Mutations in a nanobody modelled against translation initiation factor SUI1 from Nitratifractor

The surface covered by the nanobody (VHH) was made up of helical segments of SUI1 and the loops beside them, and it mixed charged side chains with leucines, prolines and a phenylalanine. All structures and binding effects described here were predicted by computation, and none was measured in a laboratory.

Target sequence: MFEIGAKIDAGWSSDNKQKKKSKSSEDALPPEKHTLKIRLEKRRGKWVTLCSPFRLPREEKSRLLSSLKKELGCGGTFKEETLELQGKRSEELRQALKQRGFSKTN

Starting binder sequence: QVQLVESGGGSAQPGGSLRLSCAVSGSLNDDFIMGWFRQAPGKQRELVARIFRLLGFTNYADSVKGRFTISRDNGWNTVYLQSNSLKPEDSAVYYCNVVEILPTPGGYYNYWGQGTQVTVSS

Predicted complex (target, then binder):
Amino acid sequence: MFEIGAKIDAGWSSDNKQKKKSKSSEDALPPEKHTLKIRLEKRRGKWVTLCSPFRLPREEKSRLLSSLKKELGCGGTFKEETLELQGKRSEELRQALKQRGFSKTN
Amino acid sequence: QVQLVESGGGSAQPGGSLRLSCAVSGSLNDDFIMGWFRQAPGKQRELVARIFRLLGFTNYADSVKGRFTISRDNGWNTVYLQSNSLKPEDSAVYYCNVVEILPTPGGYYNYWGQGTQVTVSS
């Protein structure tokens, strides 16, 4: 039965890569293929943790954001390919991403 | 709490196949990773395959790519490992694993089954 080689050779054998296209991402990557840069910015006297570039469909970005906000107990948003979290959370975010399969961060 | 029970182990000839199953009982949140690890005598336990609930991706050890497939039922009550083209070096105790990510920084529960023996001989 298994077309195992074809699915595995594509880097995915799971179905969440979407049979249905997400709206704007034809270049979605599995988490382990992402190379993410985490950085801090200070905005109006408050720190923001930024992480980019994510190559995920909109629905997957939304699920990831919701999960991270719950784990880290903070506000946040995705703006295009950039995740933004309130506060100085570089190390917490790095570990949370690694646990979710995003193993390549700065 | 969460309990994991493996089945489907046994003996196979080289080139054969086995299908391992892991029954998952109890309540999990919706942010978890299910997987299979294995340990041969005198060796460290190693990852074989895992599947991420949140984004649906899978990972495989290089040694099993193209031969093994992880899958699950629709309700995430059972995770499977279809193990094809078996080799003597695949002989090991195979363990089911679930990592449940908690809504606290760095928080998780790590669940293990008791293991099932796979023996590939010639």

Residues were numbered sequentially along each chain, without an antibody numbering scheme. In the starting model, the binder's CDR1 met target S67 and R100. Its CDR2 spread over target P30 to E32, the helix from E60 to S67, and R100 to F102, while CDR3 reached target K70 to L72, Q99 and R100. Each variant carried one mutation in the binder and was compared with the reference, the best design up to that point.

Variant 1. I was changed to A at position 33, in CDR1, where the isoleucine only grazed target Q99. Relative to the reference, the mutation was predicted to make a poorer binder. No reliable complex emerged. So marginal a contact did not explain the loss, although the isoleucine may have supported the binder's own loops.

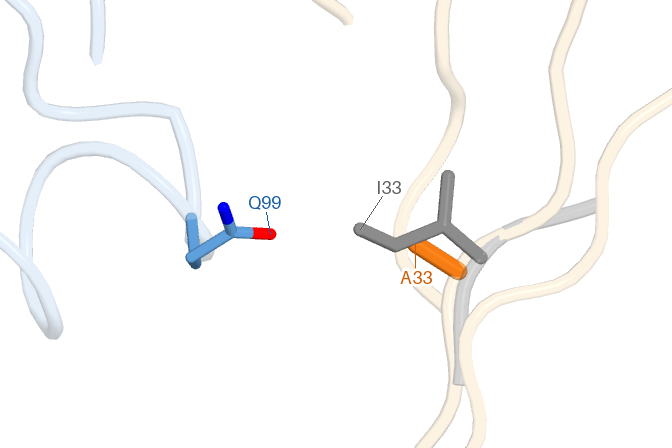
I to A at position 33 near target Q99, with the old side chain in gray, the new one in orange and target residues in blue. In every panel, a dashed line is a polar contact in that particular model; the text goes by what most predictions agree on, which may be fewer bonds.

Variant 2. P was changed to A at position 103, in CDR3, where the proline rested against target K70. In silico, affinity declined relative to the reference. The variant could not be placed on the target with confidence. Alanine probably offered too little surface to the hydrocarbon stem of the lysine.

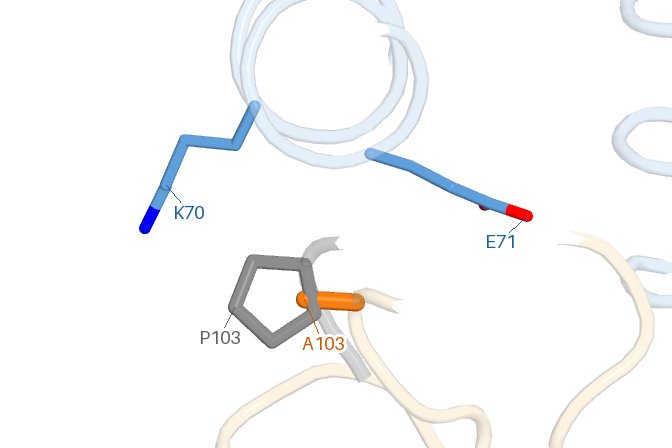
P to A at position 103, with target K70 and E71.

Variant 3. L was changed to F at position 54, in CDR2. The leucine lay against target R63, L64 and S67, and its backbone hydrogen-bonded to R63. The mutation was predicted to weaken binding. The binding mode was left uncertain. Both side chains are hydrophobic, so the larger, flat ring may have been the wrong shape for this spot on the helix.

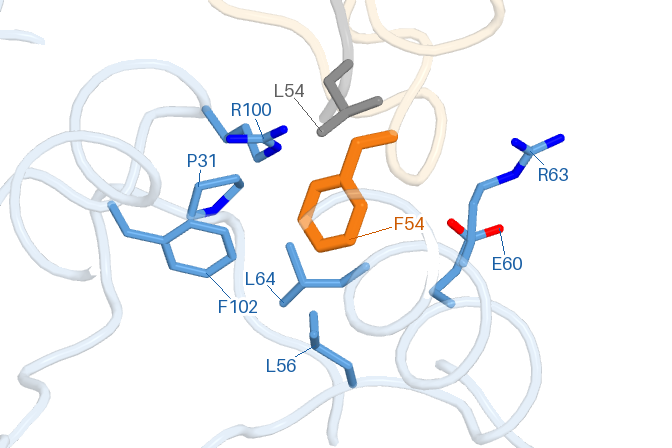
L to F at position 54, with target residues including E60, R63, L64 and F102.

Variant 4. F was changed to I at position 57, in CDR2, where the ring covered target P30 and P31. The expectation from the model was weaker binding. No dependable pose was found. Aromatic rings stack well on prolines, and a shorter, branched side chain probably could not reproduce that fit.

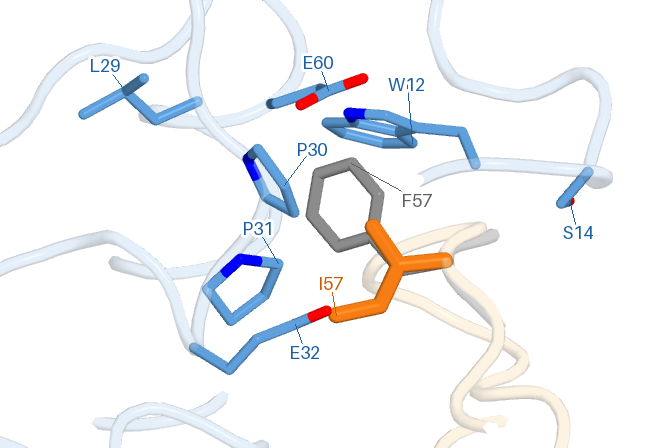
F to I at position 57, overlaid on the reference pose near target P30 and P31.

Variant 5. G was changed to P at position 56, a CDR2 residue that only brushed target S14. The variant was predicted to bind the target less well than the reference, and its placement was uncertain. Proline restricts the backbone far more than glycine and may have distorted the loop between binder L55 and F57.

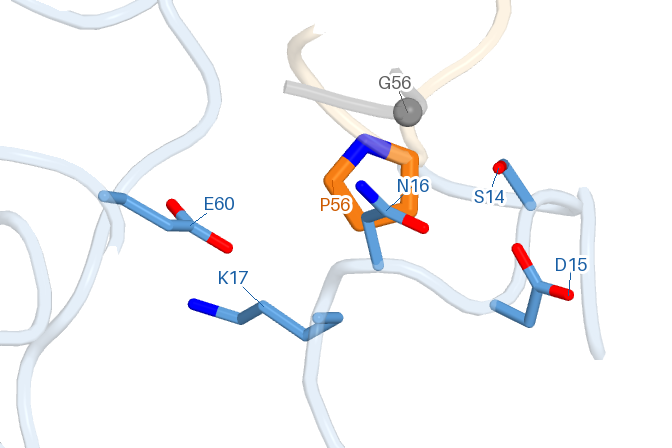
G to P at position 56, overlaid on the reference pose near target S14 to K17 and E60.

Variant 6. P was changed to Y at position 103, replacing the CDR3 proline that lay against target K70. With this mutation, the complex was predicted to be much more stable, and the variant became the reference. The binder shifted on the target, and the tyrosine also packed against K70. A longer side chain may have covered more of the lysine, although the shift made the gain hard to assign to one contact.

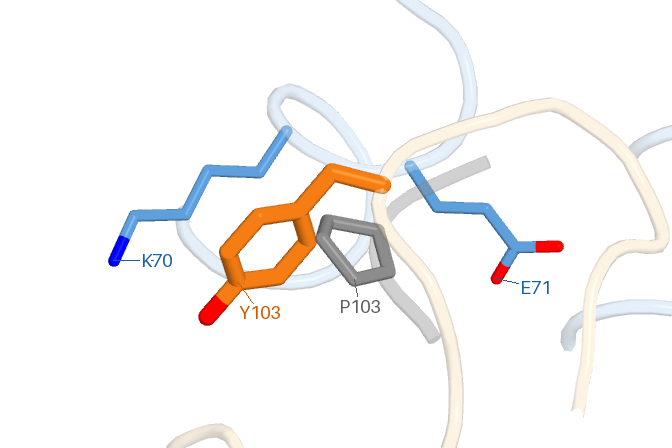
P to Y at position 103, with target K70 and E71.

Variant 7. F was changed to I at position 57, this time in the binder carrying Y103, where the ring touched target W12 and P31. Relative to the reference, the mutation was predicted to make a far poorer binder. Again no credible pose resulted. Losses in both backgrounds suggested that hydrophobicity alone could not replace the ring.

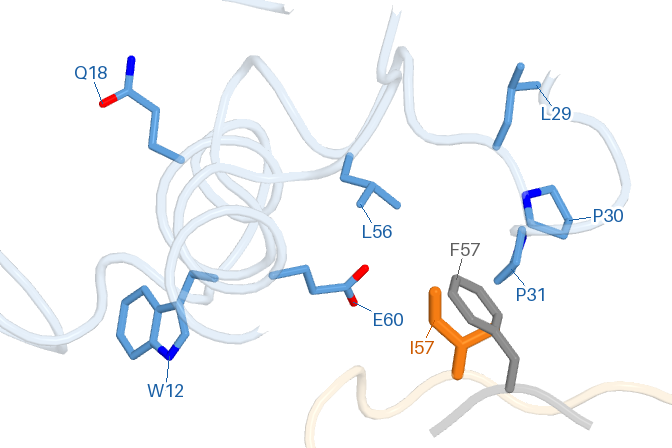
F to I at position 57, with target residues including W12, P30 and P31.

Variant 8. F was changed to Y at position 57, adding a hydroxyl to the ring that contacted target W12 and P31. In silico, affinity improved over the reference, and the mutation was carried forward alongside Y103. In an adjusted pose, the tyrosine packed against target P30, P31 and E60 and hydrogen-bonded to E60. It appeared to suit both parts of this patch, offering a ring to the prolines and a donor to the carboxylate.

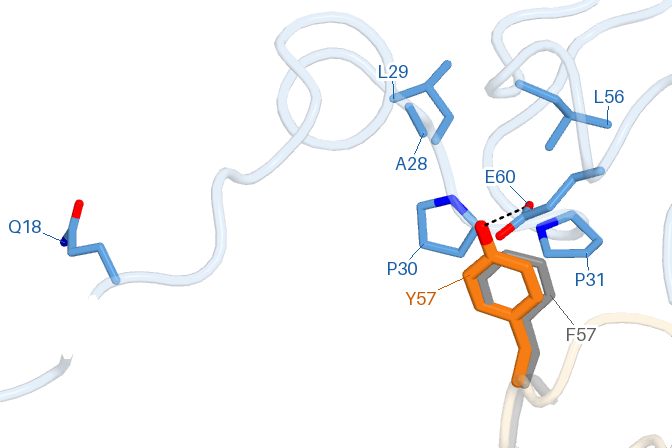
F to Y at position 57, with target residues including P30, P31 and E60.

Variant 9. Y was changed to E at position 57, removing the ring that lay on target P30 and P31 and bonded to E60. The mutation was predicted to weaken binding sharply. The model did not settle on a trustworthy complex. Glutamate probably covered the prolines poorly and brought a negative charge close to target E60.

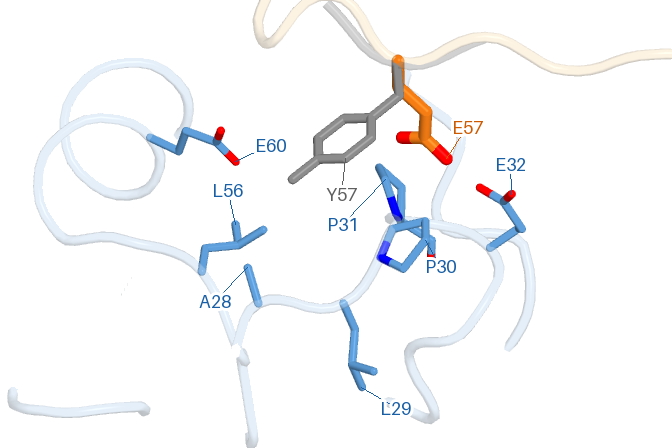
Y to E at position 57, overlaid on the reference pose near target P30, P31, E32 and E60.

Variant 10. I was changed to P at position 33, where the isoleucine still made only glancing contact with target Q99. Binding was expected to be much weaker, and no convincing pose was obtained. Together with the alanine result, this pointed to a structural role within the binder, which the contacts with the target could not confirm.

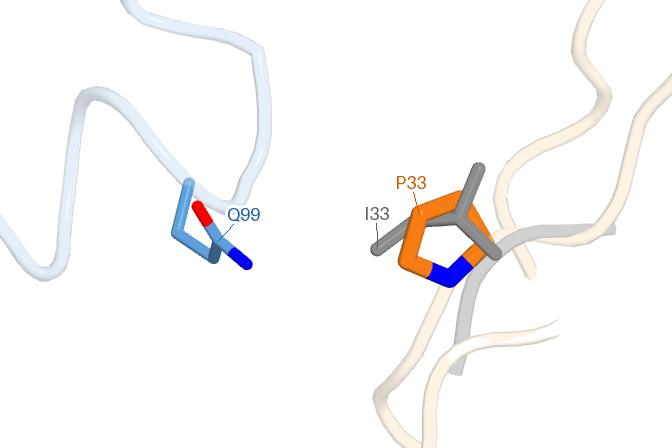
I to P at position 33, overlaid on the reference pose near target Q99.

Variant 11. L was changed to D at position 54, where the leucine sat against target R63, L64 and S67. The variant was predicted to be a far worse binder than the reference. It had no well-defined position on the target. Although R63 offered an opposite charge, aspartate probably lost the nonpolar packing and was costly to strip of water beside L64.

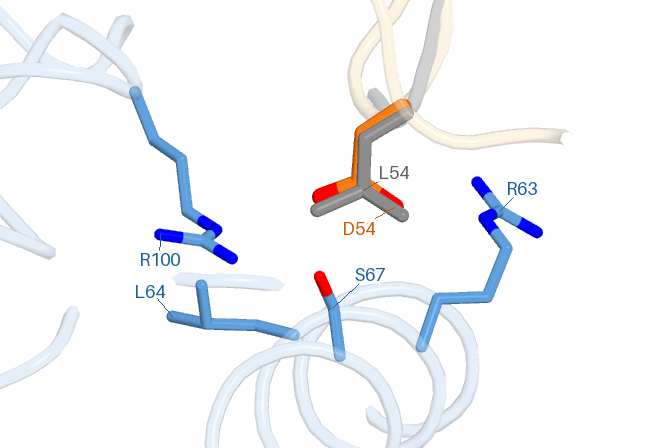
L to D at position 54, overlaid on the reference pose near target R63, L64, S67 and R100.

Variant 12. Y was changed to Q at position 108, in CDR3, where the tyrosine scarcely reached target Q99. The complex was predicted to be more stable with this mutation, which joined Y57 and Y103 in the reference. The pose moved, and target Q99 formed hydrogen bonds with the new glutamine and with the backbone of binder G106 and G107, while binder I101 lost its contact with target R100. The slimmer, flexible amide may have let the loop close around Q99.

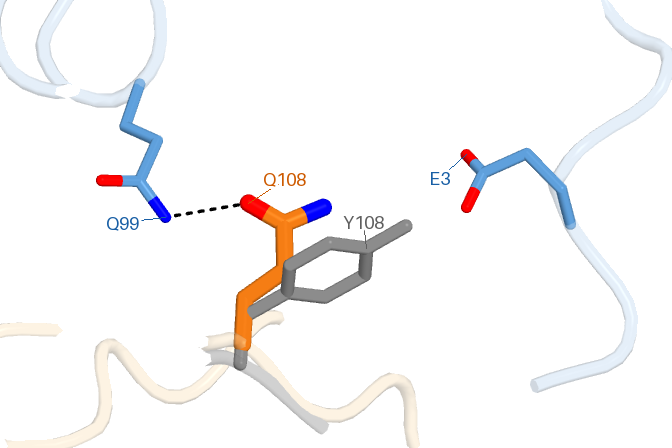
Y to Q at position 108 near target E3 and Q99, with the previous binder overlaid on the variant's pose.

Variant 13. D was changed to Y at position 31, in CDR1, where the aspartate hydrogen-bonded to target S67 and formed a salt bridge with R100. Relative to the reference, the mutation was predicted to make a much poorer binder. No reliable binding mode remained. A bulky, neutral ring could not form the salt bridge and probably fitted badly where a small carboxylate had linked two target helices.

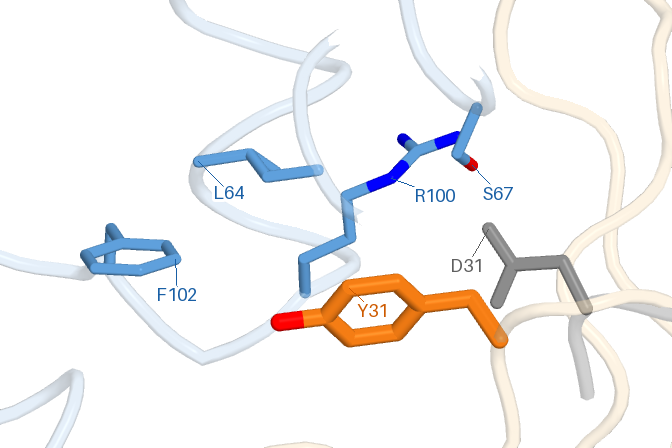
D to Y at position 31, with target L64, S67, R100 and F102.

Variant 14. G was changed to L at position 106, in CDR3, where the glycine backbone hydrogen-bonded to target E71 and Q99. In silico, affinity fell far below that of the reference. The model gave no secure placement. The lack of a side chain had probably allowed the backbone to bend and approach both partners closely.

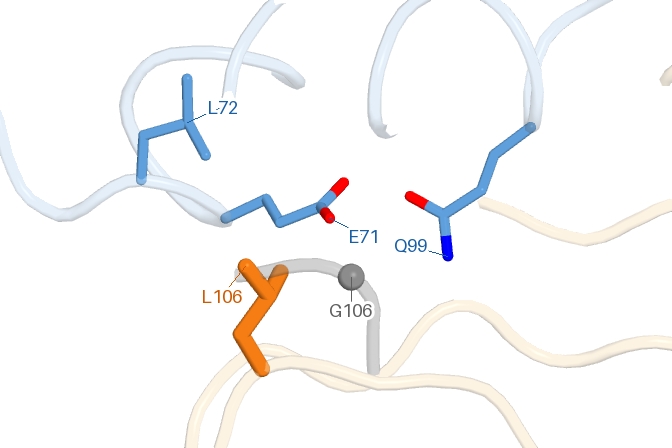
G to L at position 106, overlaid on the reference pose near target E71, L72 and Q99.

Variant 15. Y was changed to W at position 57, replacing the tyrosine that packed against target P30, P31 and E60 and hydrogen-bonded to E60. The mutation was predicted to weaken binding. In a shifted pose, tryptophan kept both prolines and reached target E32 and G101, but no longer engaged E60. Extra aromatic surface apparently did not make up for the lost hydrogen bond.

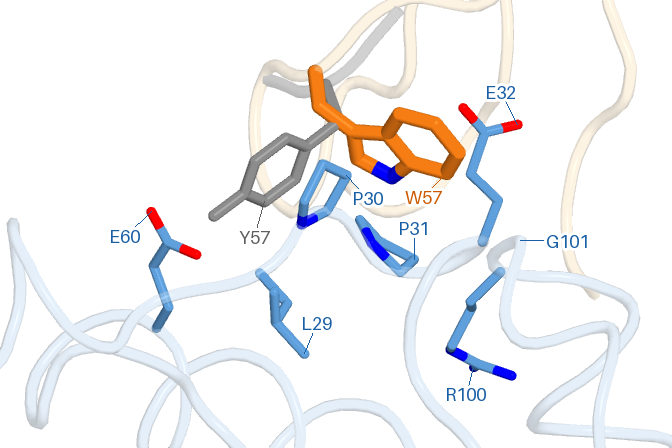
Y to W at position 57, with target residues including P30, P31, E32, E60 and G101.

Variant 16. L was changed to F at position 54, now in the reference bearing Y57, Y103 and Q108. The leucine still contacted target R63, L64 and S67, with a backbone hydrogen bond to R63. The expected effect was much weaker binding. The ring lay against target P31, L56, E60, L64 and F102, and the binder moved. Binder D31 lost its salt bridge to R100, L55 its contact with F102, and Y57 its hydrogen bond to E60, though Y57 now touched E32. Binder R53 also came near the like-charged target R63. Accommodating the ring seemed to cost more elsewhere than it gained locally.

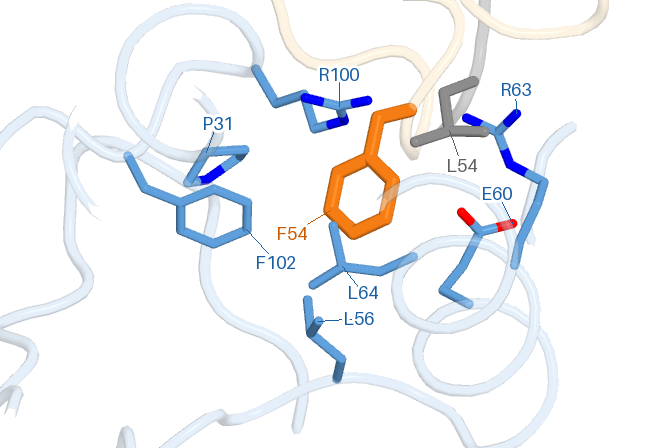
L to F at position 54, with target residues including P31, L56, E60, L64 and F102.

Variant 17. F was changed to S at position 52, in CDR2, where the ring lay over target R100 and G101. The variant was predicted to bind far less well than the reference. Serine made no consistent contact, and the pose changed. Binder D30 lost a salt bridge to target K70, L55 its packing on E60, and Y57 its hydrogen bond to E60. Added contacts from binder I101 to target R100 and from Y103 to E71 did not compensate. The ring had probably steadied the whole interface.

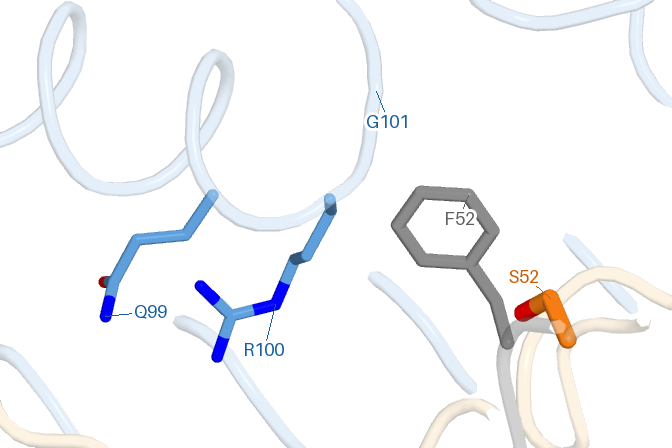
F to S at position 52, with target Q99, R100 and G101.

Variant 18. T was changed to F at position 58, a CDR2 residue in marginal contact with target S13 and E32. The complex was predicted to be less stable with this mutation. The phenylalanine merely skimmed target I4, and in the altered pose binder Y57 exchanged its packing and hydrogen bond with target E60 for similar contacts with E32. The added bulk may have cost binding by displacing its neighbor.

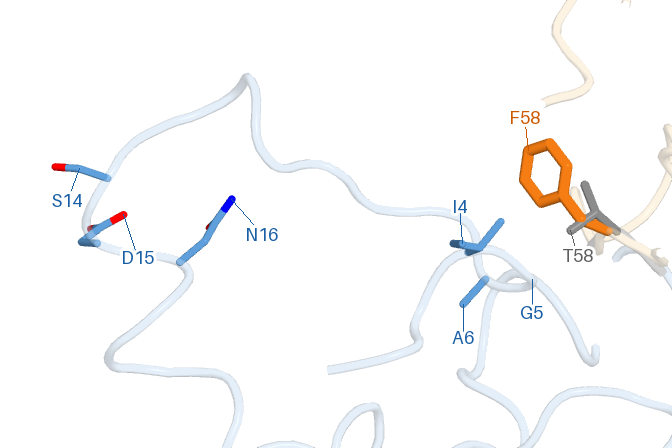
T to F at position 58, with target I4 to A6 and S14 to N16.

Variant 19. Y was changed to R at position 103, where the tyrosine packed against target K70. Relative to the reference, the mutation was predicted to give a roughly equivalent binder, and tyrosine was retained. Arginine also packed against K70, despite their like charges, and binder I101 regained contact with target R100. The position seemed to need a long side chain more than an aromatic one, although the restored contact may have offset some repulsion.

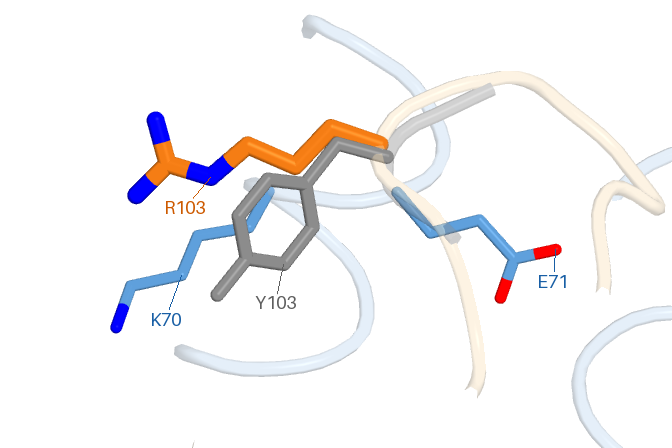
Y to R at position 103, with target K70 and E71.

The best design overall was variant 12, which combined F to Y at position 57, P to Y at position 103 and Y to Q at position 108. Its interface was modelled with confidence, and it was predicted to bind far better than the starting design.

Final binder sequence: QVQLVESGGGSAQPGGSLRLSCAVSGSLNDDFIMGWFRQAPGKQRELVARIFRLLGYTNYADSVKGRFTISRDNGWNTVYLQSNSLKPEDSAVYYCNVVEILYTPGGQYNYWGQGTQVTVSS

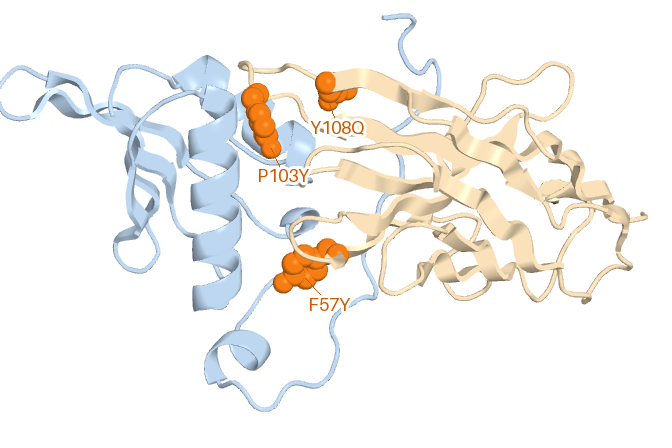
The final complex, with the target in pale blue, the binder in pale orange and the side chains that differ from the start as orange spheres.

On this surface of SUI1, the predictions favored a closely fitted, largely nonpolar CDR2 flanked by polar contacts. In CDR2, that meant a ring at position 52 over target R100 and G101, leucine at 54 against R63, L64 and S67, and tyrosine at 57 to cover P30 and P31 while bonding to E60. In CDR1, they favored aspartate at 31 for target S67 and R100. In CDR3, they favored a long side chain at 103 against K70, glycine at 106 with its backbone bonded to E71 and Q99, and glutamine at 108 for Q99. Binder D30, L55, N59, I101, P105 and G107 also made contacts but were never mutated.

The predictions disfavored acidic residues at 54 or 57, isoleucine or tryptophan at 57, small side chains at 52 or 103, and added bulk at 31, 54, 58 or 106. They also favored keeping binder I33 and G56, although neither made much contact with the target.